# Reshaping a nanobody against a PepSY domain-containing protein

Target, a PepSY domain-containing protein from Bacillaceae (possibly one domain of it): MSKKEEDKIVQRSTQLAKAYFKEKLGYEIIVNKHEFTSRTNGTEIFIYGYEKGDKENKVSATIDYSGDEYKVQMVGIDKKVK

Starting nanobody: QVQLQESGGGLVQPGGSLRLSCAASGSTSNILAMGWYRQVPGKERELVATITRDGRTRFADSARGRFTISRGNAKNTVYLQMNNLKPEDTAVYYCWSLWNYRLVGETWGQGTQVTVSS

This is the structural model for those sequences.
Amino acid sequence: MSKKEEDKIVQRSTQLAKAYFKEKLGYEIIVNKHEFTSRTNGTEIFIYGYEKGDKENKVSATIDYSGDEYKVQMVGIDKKVK
Amino acid sequence: QVQLQESGGGLVQPGGSLRLSCAASGSTSNILAMGWYRQVPGKERELVATITRDGRTRFADSARGRFTISRGNAKNTVYLQMNNLKPEDTAVYYCWSLWNYRLVGETWGQGTQVTVSS
């Protein structure tokens, strides 16, 4: 996958994640990291960030970019599991 | 699977108060957040308030300062206290939950009518 293609996926996925957190939870987020799941056959990107004004409120989204419409598949919002 | 059971809607005068409640059952350990949305006929559902599992809350601008959201002792029940109600708050209010199982999912309640009219 070319660098141009990767940059487009990152940009579109970042915007989808920002919209998702705003619309579902009312969070404005700052995205600060991304990670593709695989060099080959992978169709998911992980978007990481935190709530604007609260860097301790870390968030994540897993986004499927395989189709014309990107889809949020998983989200992370609670860093305490217990 | 998460199921939601709502109550507390009704008819009130402007300036009045109502308290909505929503109890979740089923796979409640997978719930990430709960809250309320509302819908006026012909318009899209809009967020009113959310509360995450760790207790963080957010409100739509129209609700800020007038509404509060809280959880019951068992943490599977959420309450929306609505004060100083206005005619523009008239809508169907839907309880909502966000959960992860294998994929992210949402559950909606059946809705409860809130009507604010003189």

The site spans a target helix carrying Tyr20, Lys24 and Leu25, a strand running through Val72 to Ile77, and nearby residues including Tyr27, Glu51 and Asp54. The binder's CDR3 loop lies along the strand and reaches the helix, its framework also meets the helix, and CDR2 faces Ile77 and the surrounding loops. Numbering is sequential along each chain, not by an antibody scheme.

The structures here are computed, so read every effect on binding as a prediction rather than a measurement. Each variant is compared with the reference, the best design up to that point.

## Variant 1: L103H

Problem: How does L103H stack up against the starting nanobody on binding?

Solution: Ahead of it, by prediction. In CDR3, Leu103 rests against the target's Gln73, whereas histidine only grazes Gln73 and Met74. A more polar side chain may suit a spot beside glutamine, but the contacts do not explain the gain. L103H joins the reference.

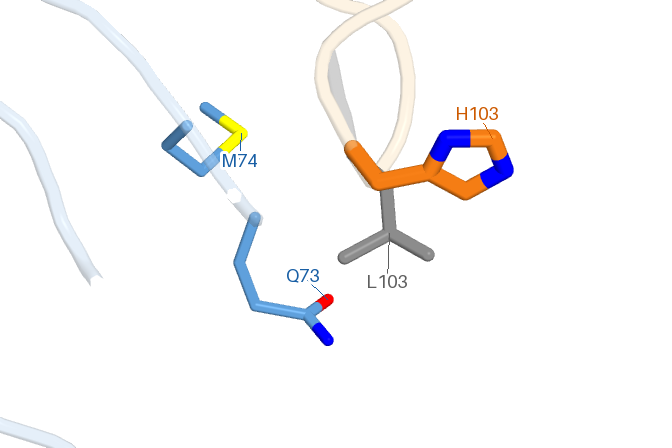
L103H beside target Gln73 and Met74, with the old side chain gray, the new one orange and target residues blue. The close-ups each come from a single predicted structure, whose polar contacts are dashed; only those that persist from model to model count as bonds in the text.

## Variant 2: A33W/R56W

Problem: What's the binding verdict on A33W/R56W?

Solution: Unfavorable, with far weaker predicted binding. Ala33 in CDR1 lightly touches target Leu25 and Ile77, while Arg56 in CDR2 forms a salt bridge with target Asp54 and a hydrogen bond with Asn57. The variant cannot be placed reliably. Two bulky tryptophans may crowd the interface, though neither can be blamed individually. The reference stands.

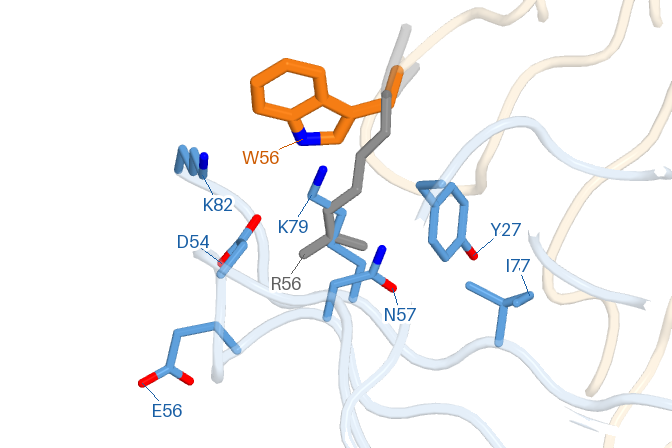
R56W among target residues including Tyr27, Asp54 and Asn57.

## Variant 3: D54G

Problem: What's the effect of D54G on binding?

Solution: Neutral, as modelled. The binder's Asp54, in CDR2, sits near the target's similarly negative Asp78. Glycine removes that pairing but only brushes target Lys79, Lys80 and Val81. Relieving the repulsion seems insufficient by itself, and the swap is not kept.

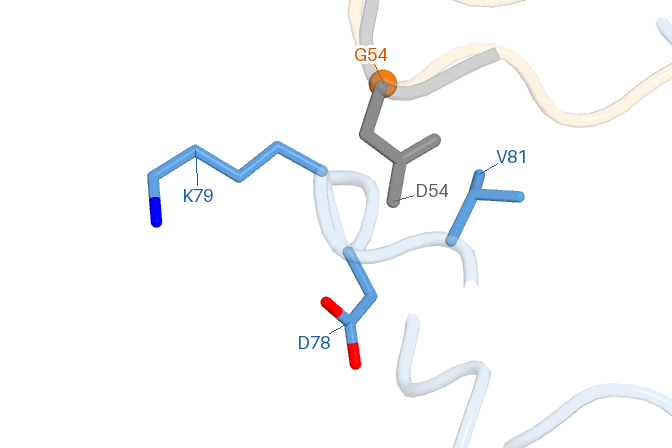
D54G with target Asp78, Lys79 and Val81.

## Variant 4: V104F

Problem: Good or bad for binding: V104F?

Solution: Bad, by a wide predicted margin. Val104 in CDR3 nestles against target Tyr20, Val72 and Gln73, and its backbone hydrogen-bonds to that of Gln73. With phenylalanine, no trustworthy arrangement emerges. Compact, branched valine suits strand pairing, and a large ring plausibly pushes the backbones apart. Valine stays.

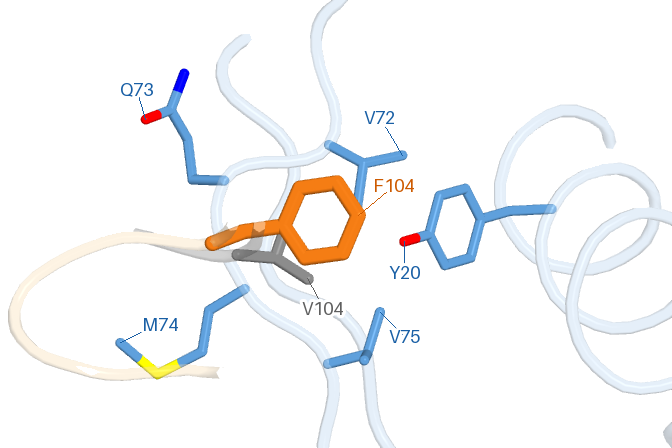
V104F with target Tyr20 and Val72 through Val75.

## Variant 5: D54G/R56V

Problem: How does D54G/R56V compare with the reference on binding?

Solution: It is predicted to come out ahead. In CDR2, Gly54 sheds the like-charge pairing with target Asp78 and forms a backbone hydrogen bond with target Val81. Val56 gives up arginine's links to target Asp54 and Asn57 and leans on Lys79, whose long hydrocarbon stem suits a nonpolar partner. The binder's Arg58 takes over the salt bridge to target Asp54, while its Leu32 loses contact with target Ile77.

Since D54G alone changes little, the gain appears to need R56V, either by itself or together with glycine. Both swaps enter the reference.

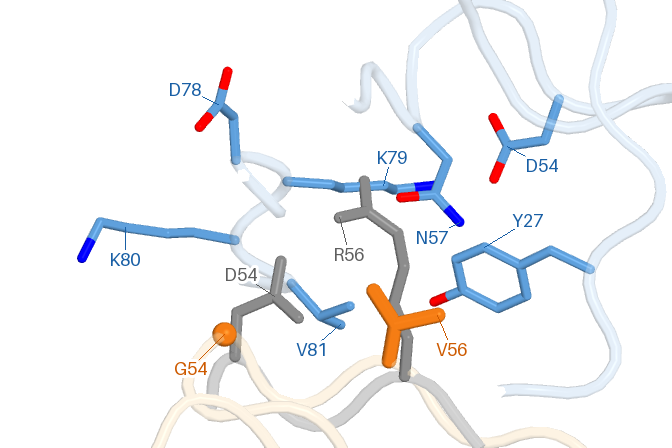
D54G/R56V with target Asp54, Asn57 and Asp78 through Val81.

## Variant 6: G54V/L98E

Problem: What's the verdict on binding for G54V/L98E?

Solution: Unfavorable: binding is expected to be much weaker. In the reference, the binder's Gly54 bonds to target Val81, and Leu98 in CDR3 skims target Tyr20, Val75 and Ile77. The variant has no dependable pose. Valine may restrict the loop, and glutamate would bring charge into nonpolar surroundings, but these effects cannot be separated. Neither swap is kept.

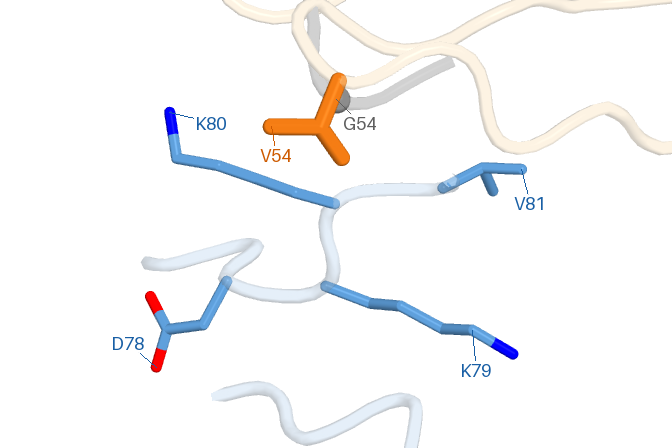
G54V, overlaid on the reference pose, with target Asp78 through Val81.

## Variant 7: T52L

Problem: How does T52L affect binding?

Solution: Negatively, and the predicted loss is large. Thr52 in CDR2 sits against target Ile77. Leucine keeps that contact and adds target Tyr27, but the binder's Val104 parts from target Tyr20. The longer side chain may shift how the nanobody sits, although the contacts hardly account for so large a drop. Threonine stays.

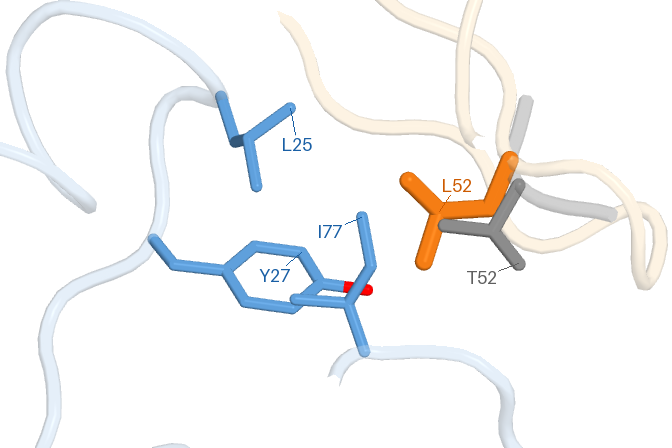
T52L with target Leu25, Tyr27 and Ile77.

## Variant 8: V56T/L98E

Problem: Is V56T/L98E good or bad for binding?

Solution: Very bad, according to the prediction. The binder's Val56 normally rests on target Lys79, with its Leu98 near target Tyr20, Val75 and Ile77. After the swaps, the placement is too uncertain to read contacts. Threonine is polar but shaped like valine, so the charge of L98E, shared with variant 6, is the likelier cause, though it is not isolated. The reference is unchanged.

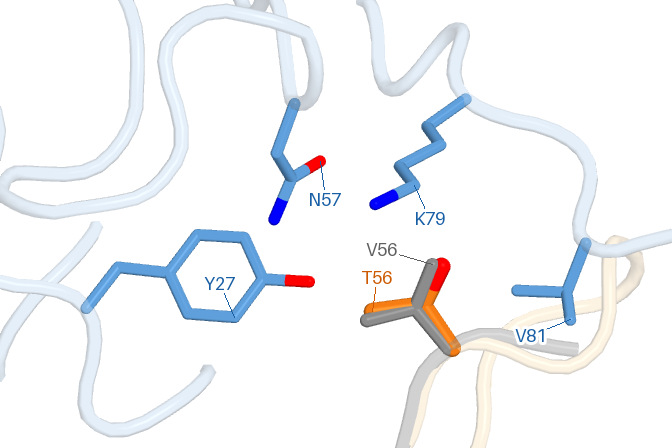
V56T, overlaid on the reference pose, with target Tyr27, Asn57, Lys79 and Val81.

## Variant 9: N100R

Problem: How does N100R stack up against the reference?

Solution: Behind it in predicted binding. Asn100 in CDR3 contacts target Met74 and hydrogen-bonds to the backbone of Val75. Arginine keeps only the Met74 contact. Packing shifts elsewhere too, with the binder's Leu32 replacing its Thr52 against target Ile77. Asparagine's short amide probably meets the strand's edge in a way that long arginine cannot, and it stays.

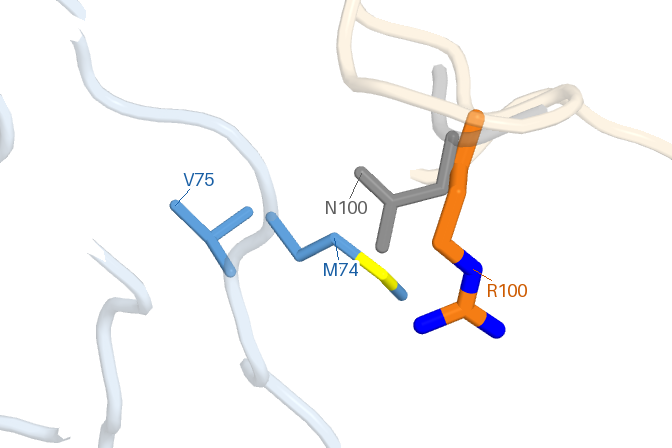
N100R with target Met74 and Val75.

## Variant 10: G54S/L98F

Problem: What's the binding verdict on G54S/L98F?

Solution: Unfavorable, with much weaker computed binding. The binder's Phe98 presses on target Tyr20 and Val75, which leucine only grazes. Its Ser54, however, lacks glycine's bond to target Val81 and merely brushes Lys79. The binder's Arg58 also loses target Asp54, and its Thr52 leaves target Ile77. Extra packing in CDR3 apparently fails to offset a disturbed CDR2, and either swap could be responsible. Both are dropped.

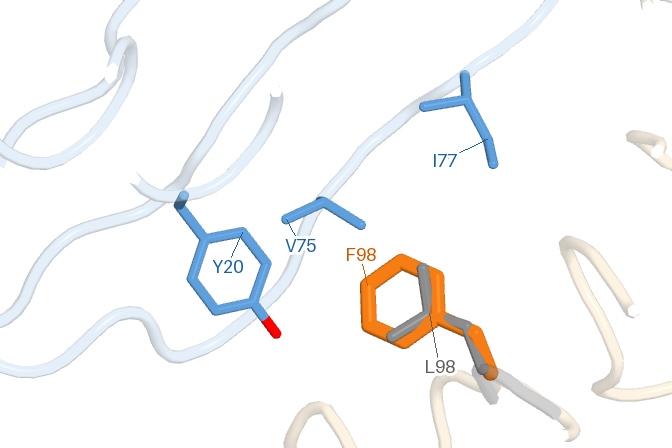
L98F with target Tyr20, Val75 and Ile77.

## Variant 11: R102N

Problem: What's the effect of R102N on binding?

Solution: Neutral, by prediction. Arg102 in CDR3 makes only glancing contact with target Gln73 and Met74, and asparagine just grazes Met74. Neither side chain seems to contribute much here. The reference keeps arginine.

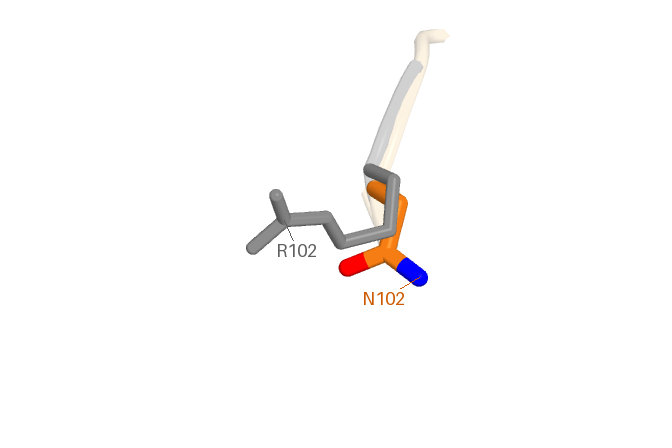
R102N, with no target residue near enough to draw.

## Variant 12: G55E/R58L

Problem: Good or bad for binding: G55E/R58L?

Solution: Bad, with a steep predicted decline. In CDR2, Arg58 lies against target Tyr27 and forms salt bridges with target Glu51 and Asp54. Uncharged leucine contacts target Leu25 and Gly26 instead. The binder's Glu55 loses glycine's light touch on target Val81, and framework Tyr37 and Leu47 lose their contacts with the target helix. Removing the acidic patch's partner while adding a negative charge nearby is a plausible cause, though neither swap is tested alone. The reference stands.

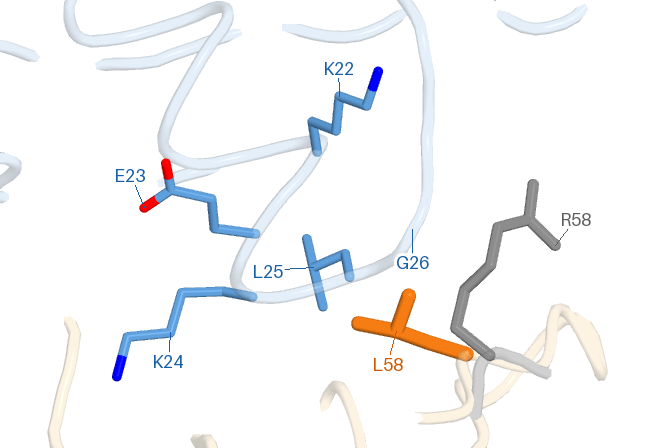
R58L, with the old binder overlaid on the new pose, beside target Lys22 through Gly26.

## Variant 13: G54T/G55I

Problem: Where does G54T/G55I stand against the reference on binding?

Solution: Behind it, as modelled. Both CDR2 glycines meet target Val81, Gly54 through a backbone bond and Gly55 only faintly. Threonine just brushes target Lys79, and isoleucine finds no lasting partner. The binder's Arg58 loses target Asp54, although its His103 gains a hydrogen bond to target Gln73. Branched residues may resist a turn that glycine adopts easily. Both glycines stay.

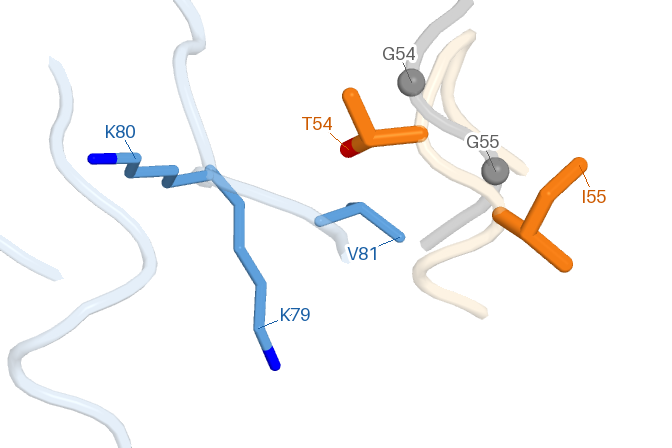
G54T/G55I with target Lys79, Lys80 and Val81.

## Variant 14: Y101S

Problem: What's the binding verdict on Y101S?

Solution: Favorable: stronger binding is predicted. Tyr101 in CDR3 has no consistent contact with the target, and serine only skims target Met74, while the binder's Val104 loses its packing against target Tyr20. These contacts do not explain the improvement, though a small polar residue might let the loop settle more easily. Y101S joins the reference.

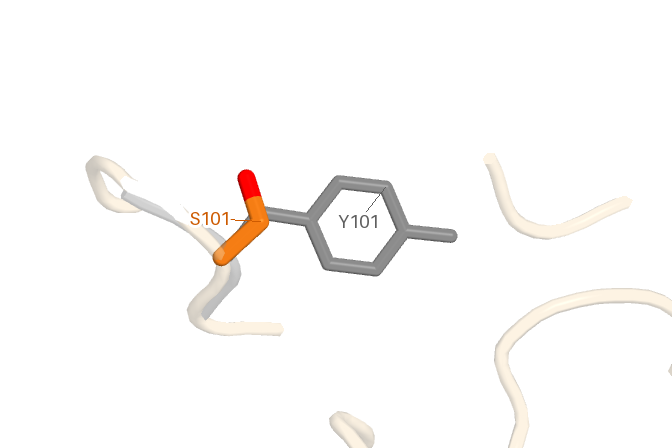
Y101S, with no target residue near enough to draw.

## Variant 15: G54K/L98F

Problem: What's the effect of G54K/L98F on binding?

Solution: Negative, and strongly so in the prediction. The binder's Lys54 lies against target Asp78 but lacks glycine's bond to Val81. Its Phe98 replaces leucine's light contacts with packing on target Tyr20, Lys24, Leu25 and Val75. Meanwhile, binder residues Val56, Arg58 and Trp96 lose target Lys79, Asp54 and Leu25, respectively. As with G54S/L98F, new contacts seem to come at the expense of established ones, with the blame unresolved. Neither swap is kept.

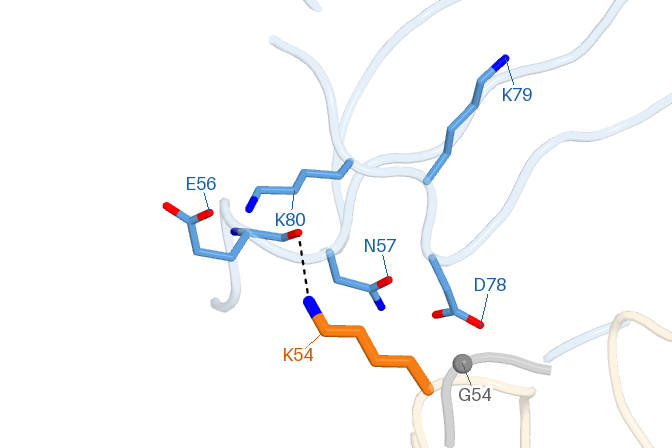
G54K among target residues including Asp78, Lys79 and Lys80.

## Variant 16: T52L

Problem: Is T52L good or bad for binding now that the reference carries Ser101?

Solution: Bad again, with a large predicted loss. Leucine in CDR2 once more adds target Tyr27 to threonine's Ile77 contact. This time the binder's Val56 gains target Val81, while its Arg58 loses the salt bridge to target Asp54. The repeat suggests that leucine fits here only by unsettling other contacts. Threonine stays.

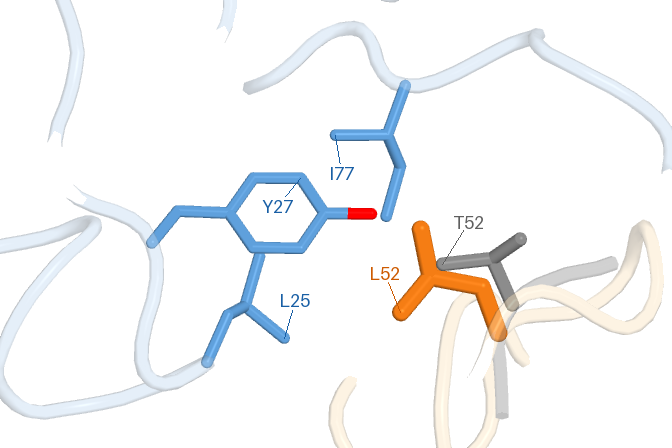
T52L beside target Leu25, Tyr27 and Ile77.

## The resulting design and what the target asks of a binder

The best design overall carries D54G/R56V/Y101S/L103H. It is predicted to bind far better than the start, and its interface is modelled with confidence.

Final nanobody: QVQLQESGGGLVQPGGSLRLSCAASGSTSNILAMGWYRQVPGKERELVATITRGGVTRFADSARGRFTISRGNAKNTVYLQMNNLKPEDTAVYYCWSLWNSRHVGETWGQGTQVTVSS

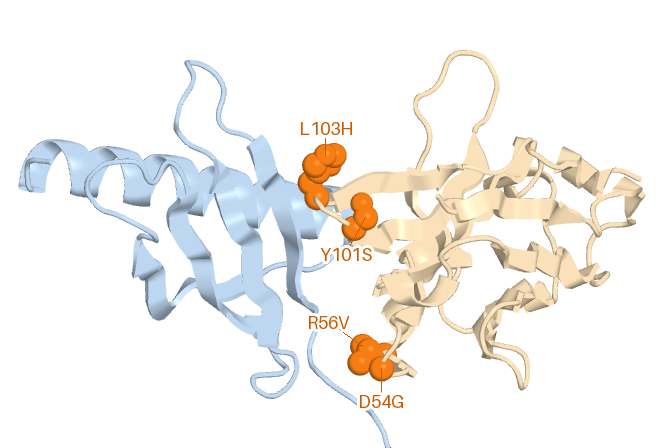
The final complex, with the target pale blue, the binder pale orange and side chains that differ from the start as orange spheres.

Along the target strand, the predictions favor compact CDR3 residues that bond to backbone: Val104 with target Gln73, and Asn100 with target Val75. Nearby, the binder benefits from polar Ser101 and His103, for unclear reasons, and position 102 accepts arginine or asparagine.

In CDR2, they favor a small Thr52 against target Ile77, a flexible Gly54 bonded to target Val81 together with a nonpolar Val56 on target Lys79, and a positive Arg58 facing target Glu51 and Asp54.

At the target helix, the binder's Leu47, Thr50 and Trp96 cover Leu25, its Tyr37 bonds to the backbone, and its Glu106 pairs with target Lys24. These binder positions are never varied, so their preferences remain untested.

The predictions argue against the larger side chains tried at binder positions 52, 100 and 104. Less certainly, because the swaps come in pairs, they discourage replacing the glycines at 54 and 55, removing the charge at 58, putting tryptophans at 33 and 56, or placing glutamate or phenylalanine at 98. Overall, they favor preserving backbone hydrogen bonds and the Arg58 salt bridges over adding bulk for extra contact.